# Editing a nanobody against a TetR family regulator

The target is a TetR family transcriptional regulator from Actinomycetes.

Target sequence: MPTDPGPGGAETDGRRARGAETRRHLLDATVRVIERDGVTGVTHRAVAAEAGVTKSVASYHYPAVDDLLTAALRDSSDAYARDLSARLPEGYGLADLAAHLTACQEENRSRALAEYELYLQAARRPALRPAAARWTDVLTELTAPFTTDPATVTTLTATLDGLFLQSLLRDEPVDAGRVEEAMRRVIGT

Starting nanobody, numbered sequentially along the chain: QVQLVESGGGLVQPGGSLRLSCAASGFDLSKYITYWVRQAPGKGPEWLSHMFALVPITKYTDSVKGRFTISRDNAKNTLYLQMNSLKPDDTAVYYCVASNVLSPELEYWGQGTQVTVSS

This is the structural model for those sequences.
Amino acid sequence: MPTDPGPGGAETDGRRARGAETRRHLLDATVRVIERDGVTGVTHRAVAAEAGVTKSVASYHYPAVDDLLTAALRDSSDAYARDLSARLPEGYGLADLAAHLTACQEENRSRALAEYELYLQAARRPALRPAAARWTDVLTELTAPFTTDPATVTTLTATLDGLFLQSLLRDEPVDAGRVEEAMRRVIGT
Amino acid sequence: QVQLVESGGGLVQPGGSLRLSCAASGFDLSKYITYWVRQAPGKGPEWLSHMFALVPITKYTDSVKGRFTISRDNAKNTLYLQMNSLKPDDTAVYYCVASNVLSPELEYWGQGTQVTVSS
């Protein structure tokens, strides 16, 4: 998703920084609206109110609701990737991966649920599909040190998604030991 | 100097074929997820296809699946898009993108190459 507002001069650096900060606030607000009201609660009015800006400002940055949803899902995927990359030690094993994937969900289960709701909307909203793919791409890259077999990678990412989603559906905490065991069974170690 | 340069675009009749190339310099393309993205006039970017860095997996959007093939030649540090059965709806500027999804700030875009499918 392009974030560069296009051509500008030196005087527009402050406007770009302010615009980027405003966009970030709008995306955070979008996720908070989803956490509270679900994806169907996302409107320019609701997001603007949550962000403390006018509806006109929200519409200027994200003309359609699908623009807000797409950008929020992409931003969530990027934040997830940064967080895991910062936490995982070089040469991490399956136990490290299981622990940190678990921590990501358990630290904010409400946000995780909102992100899964967004992810599922890609089935009905084609504009969201590239952002949804980025989510799966992060998991694919994180598991690559353990297997390069395409069928195994596909099974592994599906297993992780399933375990984390089922935890949310049952309102039961993720058990890192069970996540690690599941990954080992899929990989065959 | 990090650079991605696309080439191979042009004017082609419906049903024709083109092969786009994307030459990378200043970094190792094989260490990145690599994408082809297109943007038609008045439309948003469409992410067509990508290859992963470490696993031999490729993905395609439904609109090009079966007609387009992404590939990479690591020795030449070059990404390719073979486009067959071209349609007027494929008319767009085509971009090569290299991204590290685990360090999202590391994303490089080429300048684009025009593909025009017209009678």

All structures and binding outcomes here are computed, and none has been tested by experiment.

## F52L

The first candidate replaces F52, in the nanobody's CDR2, with leucine. The phenylalanine lies against the target's D137, T140 and E141.

This edit is predicted to strengthen binding, and the candidate becomes the working design. L52 keeps D137 and T140 but gives up E141, which the binder's L54 now touches and holds with a backbone hydrogen bond. The binder's Y35 gains a hydrogen bond to target R134, while its I33, H50 and I57 lose some packing. The smaller side chain may let neighbouring polar groups settle into better positions.

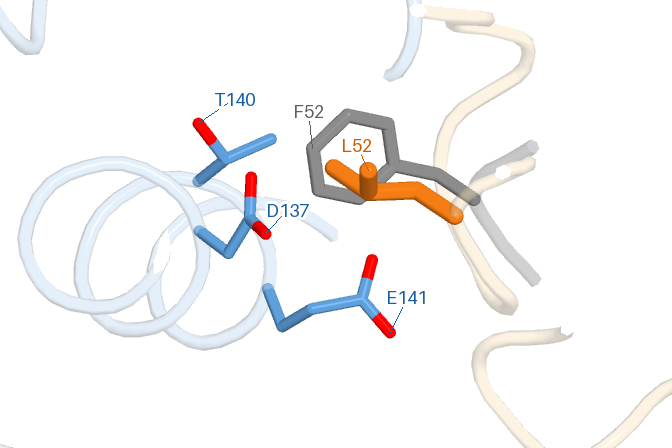
F52L beside target D137, T140 and E141, with the old side chain in gray, the new one in orange and target residues in blue. Only one of the repeated predictions is pictured each time, with dashes for its possible hydrogen bonds; some don't hold up in repeat predictions, and the text doesn't count them.

## L102Y

In CDR3, L102 becomes tyrosine. The leucine touches the target's L142, and its backbone forms a hydrogen bond with the target's S85.

The candidate is predicted to bind much worse and is set aside. No reliable binding arrangement emerges. A plausible reason is that the space beside L142 suits a compact aliphatic group better than a long, rigid phenol.

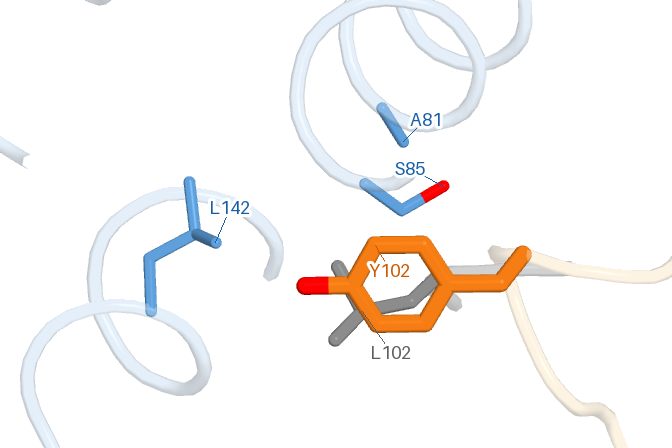
L102Y laid onto the earlier design's pose, with target A81, S85 and L142.

## P56V

Valine replaces the CDR2 residue P56, which rests against T148 and P150 of the target.

The edit is expected to hurt badly, so proline stays. The nanobody can no longer be placed on the target with confidence. Valine is similar in size but lacks proline's backbone constraint, which may hold this loop in shape.

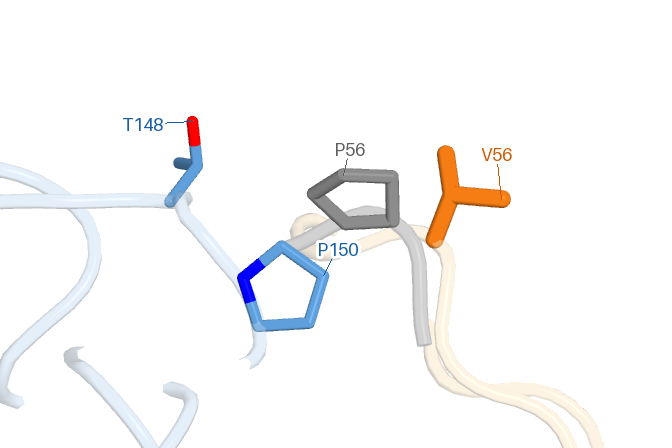
P56V near target T148 and P150.

## T34L

T34, in CDR1, changes to leucine. The threonine makes no consistent contact with the target.

This edit is predicted to be harmless, with no clear benefit, and is not carried forward. Leucine also stays out of contact, which probably explains why the added hydrophobic bulk matters so little.

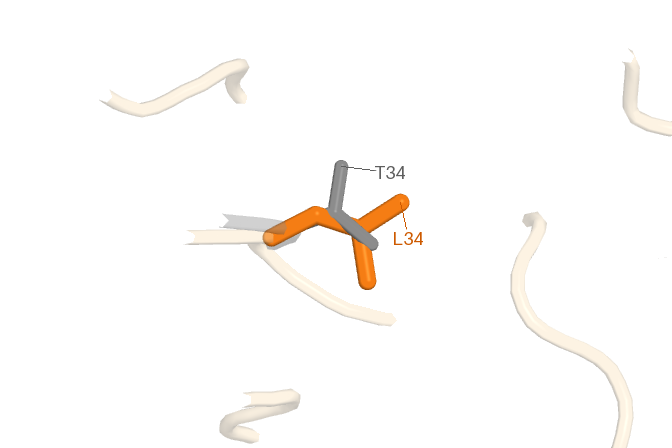
T34L, with no target residue close enough to draw.

## I33L

Next door, I33 becomes its isomer leucine. The isoleucine only grazes the target's D137 and E141.

Binding is predicted to weaken sharply, with no dependable pose, and the edit is dropped. Such faint contacts do not explain the result. Moving the side chain's branch farther from the backbone may crowd neighbouring binder residues that do grip the target.

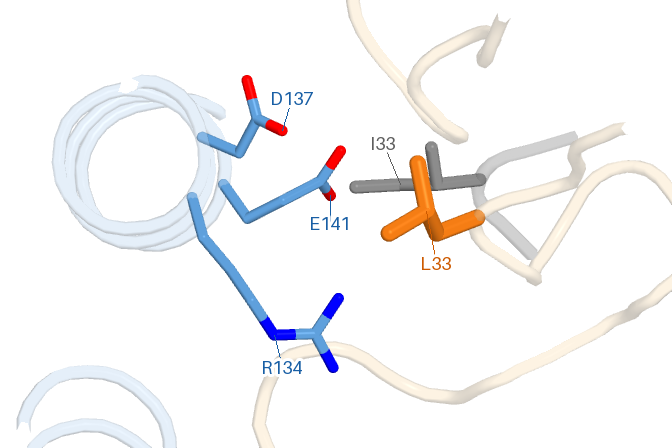
I33L near target R134, D137 and E141.

## H50R

Arginine replaces H50, a CDR2 residue that forms a hydrogen bond with the target's D137.

The change is predicted to be very harmful, and histidine is retained. The model finds no convincing placement for the complex. Although arginine complements aspartate's charge, it may be too long for a gap that histidine already spans.

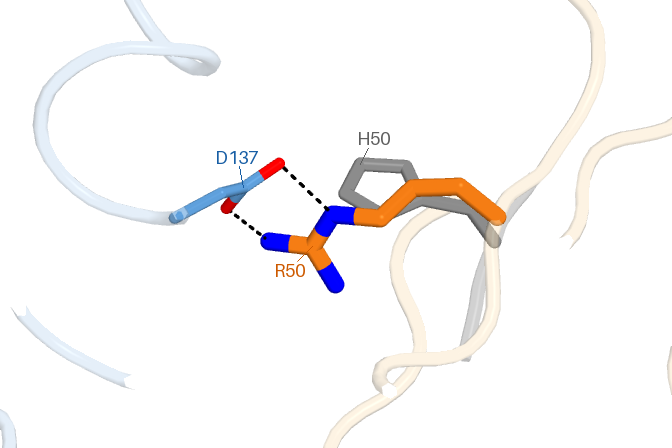
H50R beside target D137.

## L102W

This candidate puts tryptophan at CDR3 position 102, where leucine contacts target L142 and makes a backbone hydrogen bond to target S85.

It is predicted to bind far worse, and leucine remains. As with tyrosine, the pose becomes uncertain. The shared result suggests that this site has little room for large aromatic rings.

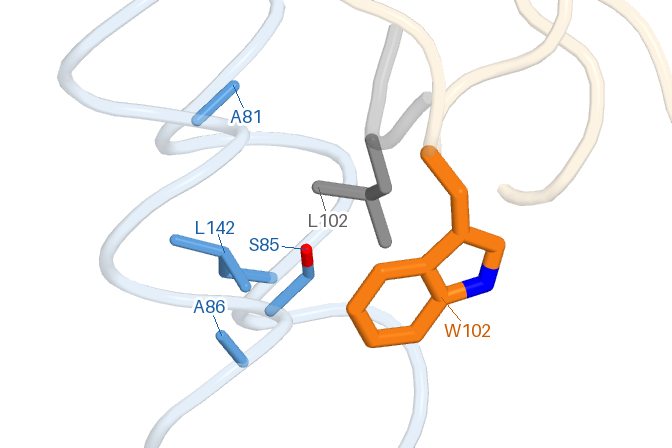
L102W laid onto the earlier design's pose, with target A81, S85, A86 and L142.

## S103R

The adjacent CDR3 residue, S103, becomes arginine. The serine has no lasting contact with the target.

This edit is expected to help and joins the working design. Arginine makes no consistent contact either, so the contacts leave the gain unexplained. It might influence the loop's shape or provide longer-range attraction to the target's acidic residues.

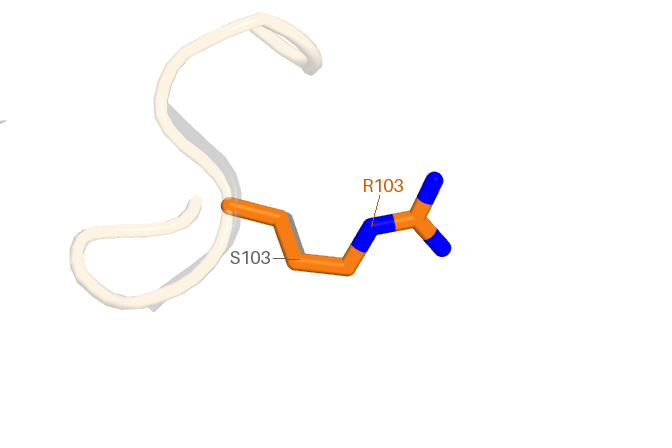
S103R, with no target residue close enough to draw.

## I33V

Valine shortens the binder's I33, which in the current working design lies against target D137.

The candidate is predicted to bind better and becomes the working design. V33 itself only brushes target E141. Elsewhere, the binder's V55 gains a backbone hydrogen bond to E141, and its L102 gains contact with target V138 and E141. Unlike leucine, valine keeps isoleucine's branch close to the backbone, and its smaller size may let the surrounding loops sit closer.

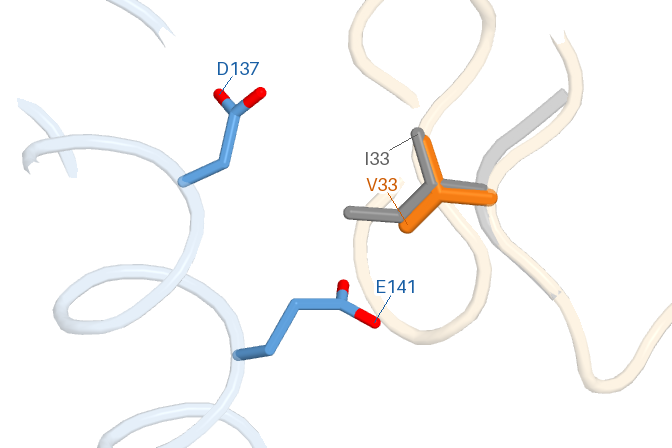
I33V near target D137 and E141.

## L54K + V101I

Two edits arrive together: lysine for L54 in CDR2, and isoleucine for V101 in CDR3. L54 touches target E141 and A144, with a backbone hydrogen bond to E141. V101 lies against target R134, V138 and E141.

Together they are predicted to strengthen binding, and both are carried forward. K54 preserves the leucine's contacts, and I101 extends the valine's to include target D137, though the binder's V55 loses its hydrogen bond to E141. Positive charge near E141 and fuller packing at position 101 could each contribute, but this candidate cannot separate them.

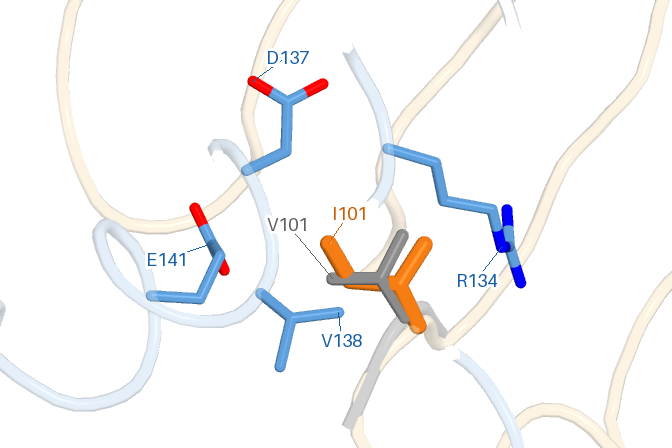
V101I among target R134, D137, V138 and E141.

## L102P

Proline replaces the binder's L102, which now touches target E141 and L142 and retains its backbone hydrogen bond to S85.

The edit is expected to hurt severely and is discarded. No trustworthy pose is found. Proline has a shorter reach, restricts the backbone and lacks an amide hydrogen, any of which could disturb these contacts. Taken with the aromatic candidates, this suggests that the site depends on leucine's particular shape.

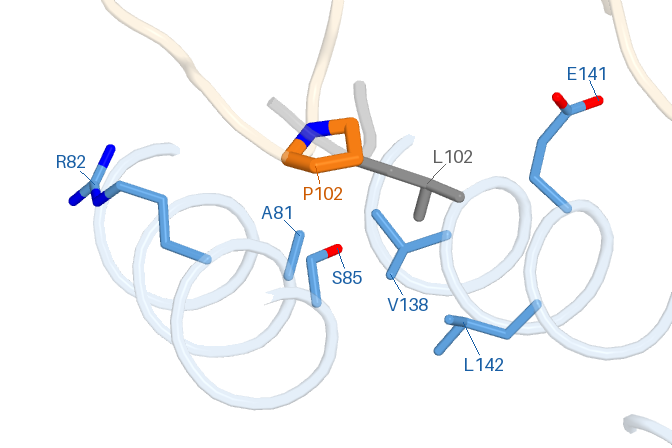
L102P laid onto the earlier design's pose, with target A81, R82, S85, V138, E141 and L142.

## E105M

In CDR3, E105 becomes methionine. The glutamate makes only glancing contact with the target's R82.

Much weaker binding is predicted, so glutamate stays. Methionine does settle against R82, but the edit removes a negative charge near target arginines. That electrostatic attraction may be worth more than the added packing.

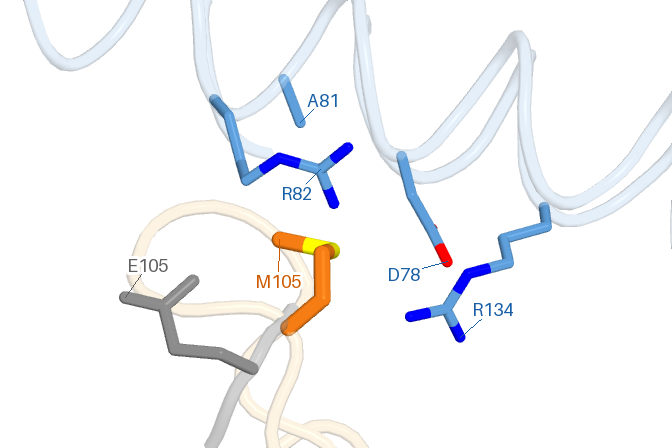
E105M near target D78, A81, R82 and R134.

## K54L

This candidate returns the binder's K54 to leucine while keeping I101. The lysine touches target E141 and A144 and makes a backbone hydrogen bond to E141.

The reversal is predicted to weaken binding, and lysine is kept. L54 makes the same contacts, while the binder's V55 regains its hydrogen bond to E141 and its P56 loses contact with target P150. This isolates a benefit from lysine, plausibly its charge near acidic E141, although no salt bridge is seen. The separate value of V101I remains unknown.

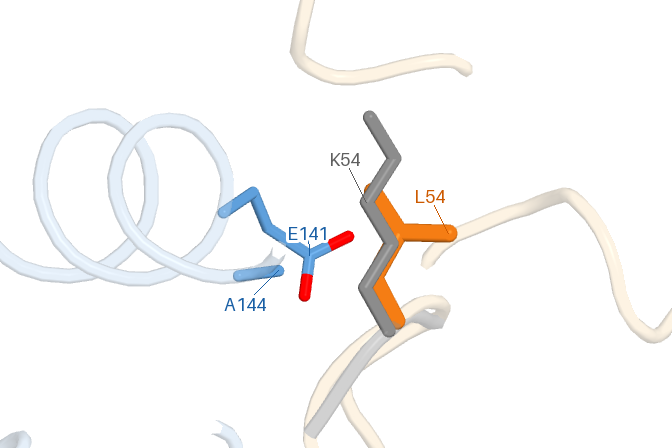
K54L beside target E141 and A144.

## I101W

Tryptophan replaces I101, the CDR3 residue nestled among the target's R134, D137, V138 and E141.

The candidate is predicted to bind much worse and is not kept. Its placement on the target becomes unreliable. Valine and isoleucine both fit against this helix, whereas the broad indole ring probably cannot do so without displacing the loop.

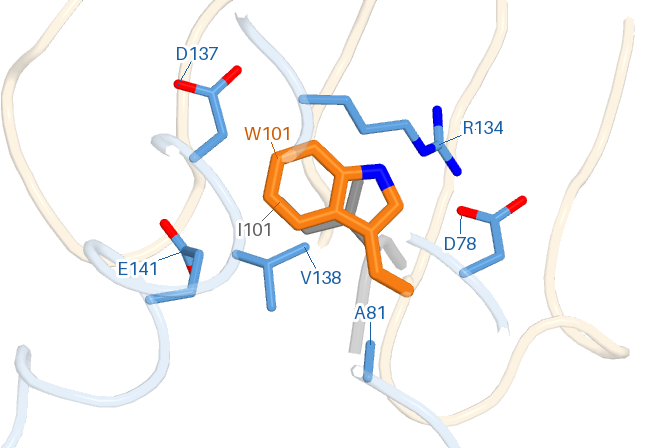
I101W with target D78, A81, R134, D137, V138 and E141.

## Y35W

In CDR1, Y35 changes to tryptophan. The tyrosine forms a hydrogen bond with the target's R134.

The edit is predicted to be strongly harmful, leaving the working design unchanged. W35 rests against target P130 and loses the bond to R134. Tryptophan lacks tyrosine's hydroxyl, and the new packing apparently does not compensate for the lost polar contact.

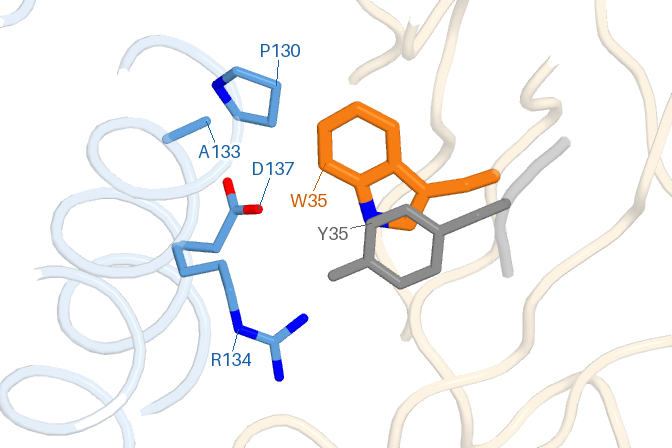
Y35W near target P130, A133, R134 and D137.

## The final design

The best design carries I33V + F52L + L54K + V101I + S103R. It is predicted to bind far better than the starting nanobody, with a confidently modelled interface.

Final sequence: QVQLVESGGGLVQPGGSLRLSCAASGFDLSKYVTYWVRQAPGKGPEWLSHMLAKVPITKYTDSVKGRFTISRDNAKNTLYLQMNSLKPDDTAVYYCVASNILRPELEYWGQGTQVTVSS

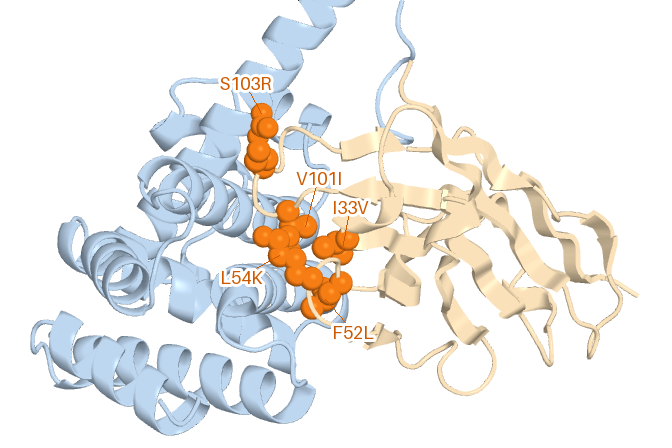
The whole final complex, with the target in pale blue, the binder in pale orange and side chains that differ from the start as orange spheres.

## What this target wants from a binder

The predictions favor compact side chains and well-placed polar groups along the target helix that carries R134, D137 and E141. The binder's Y35 and S99 form hydrogen bonds with R134. Its H50 forms a hydrogen bond with D137, and its K59 makes a salt bridge to the same residue. The backbone at binder positions 53 and 54 holds E141, with lysine preferred over leucine at 54.

Around these bonds, the modelled fit favors valine at binder position 33, leucine at 52 and a small branched residue at 101. Leucine suits 102, where it meets target L142 and its backbone bonds to S85. Proline suits 56, beside target T148 and P150. Near target R82 and R74, the final design keeps the acidic E105 and E107, the latter in a salt bridge with R74. Arginine is favored at binder position 103 despite having no consistent contact.

The predictions argue against large aromatics at binder positions 101 and 102, proline at 102, leucine at 33 and valine at 56. They also disfavor trading Y35 for tryptophan, H50 for arginine or E105 for methionine. On this surface, extra bulk or packing appears to be a poor exchange for a polar group that already fits.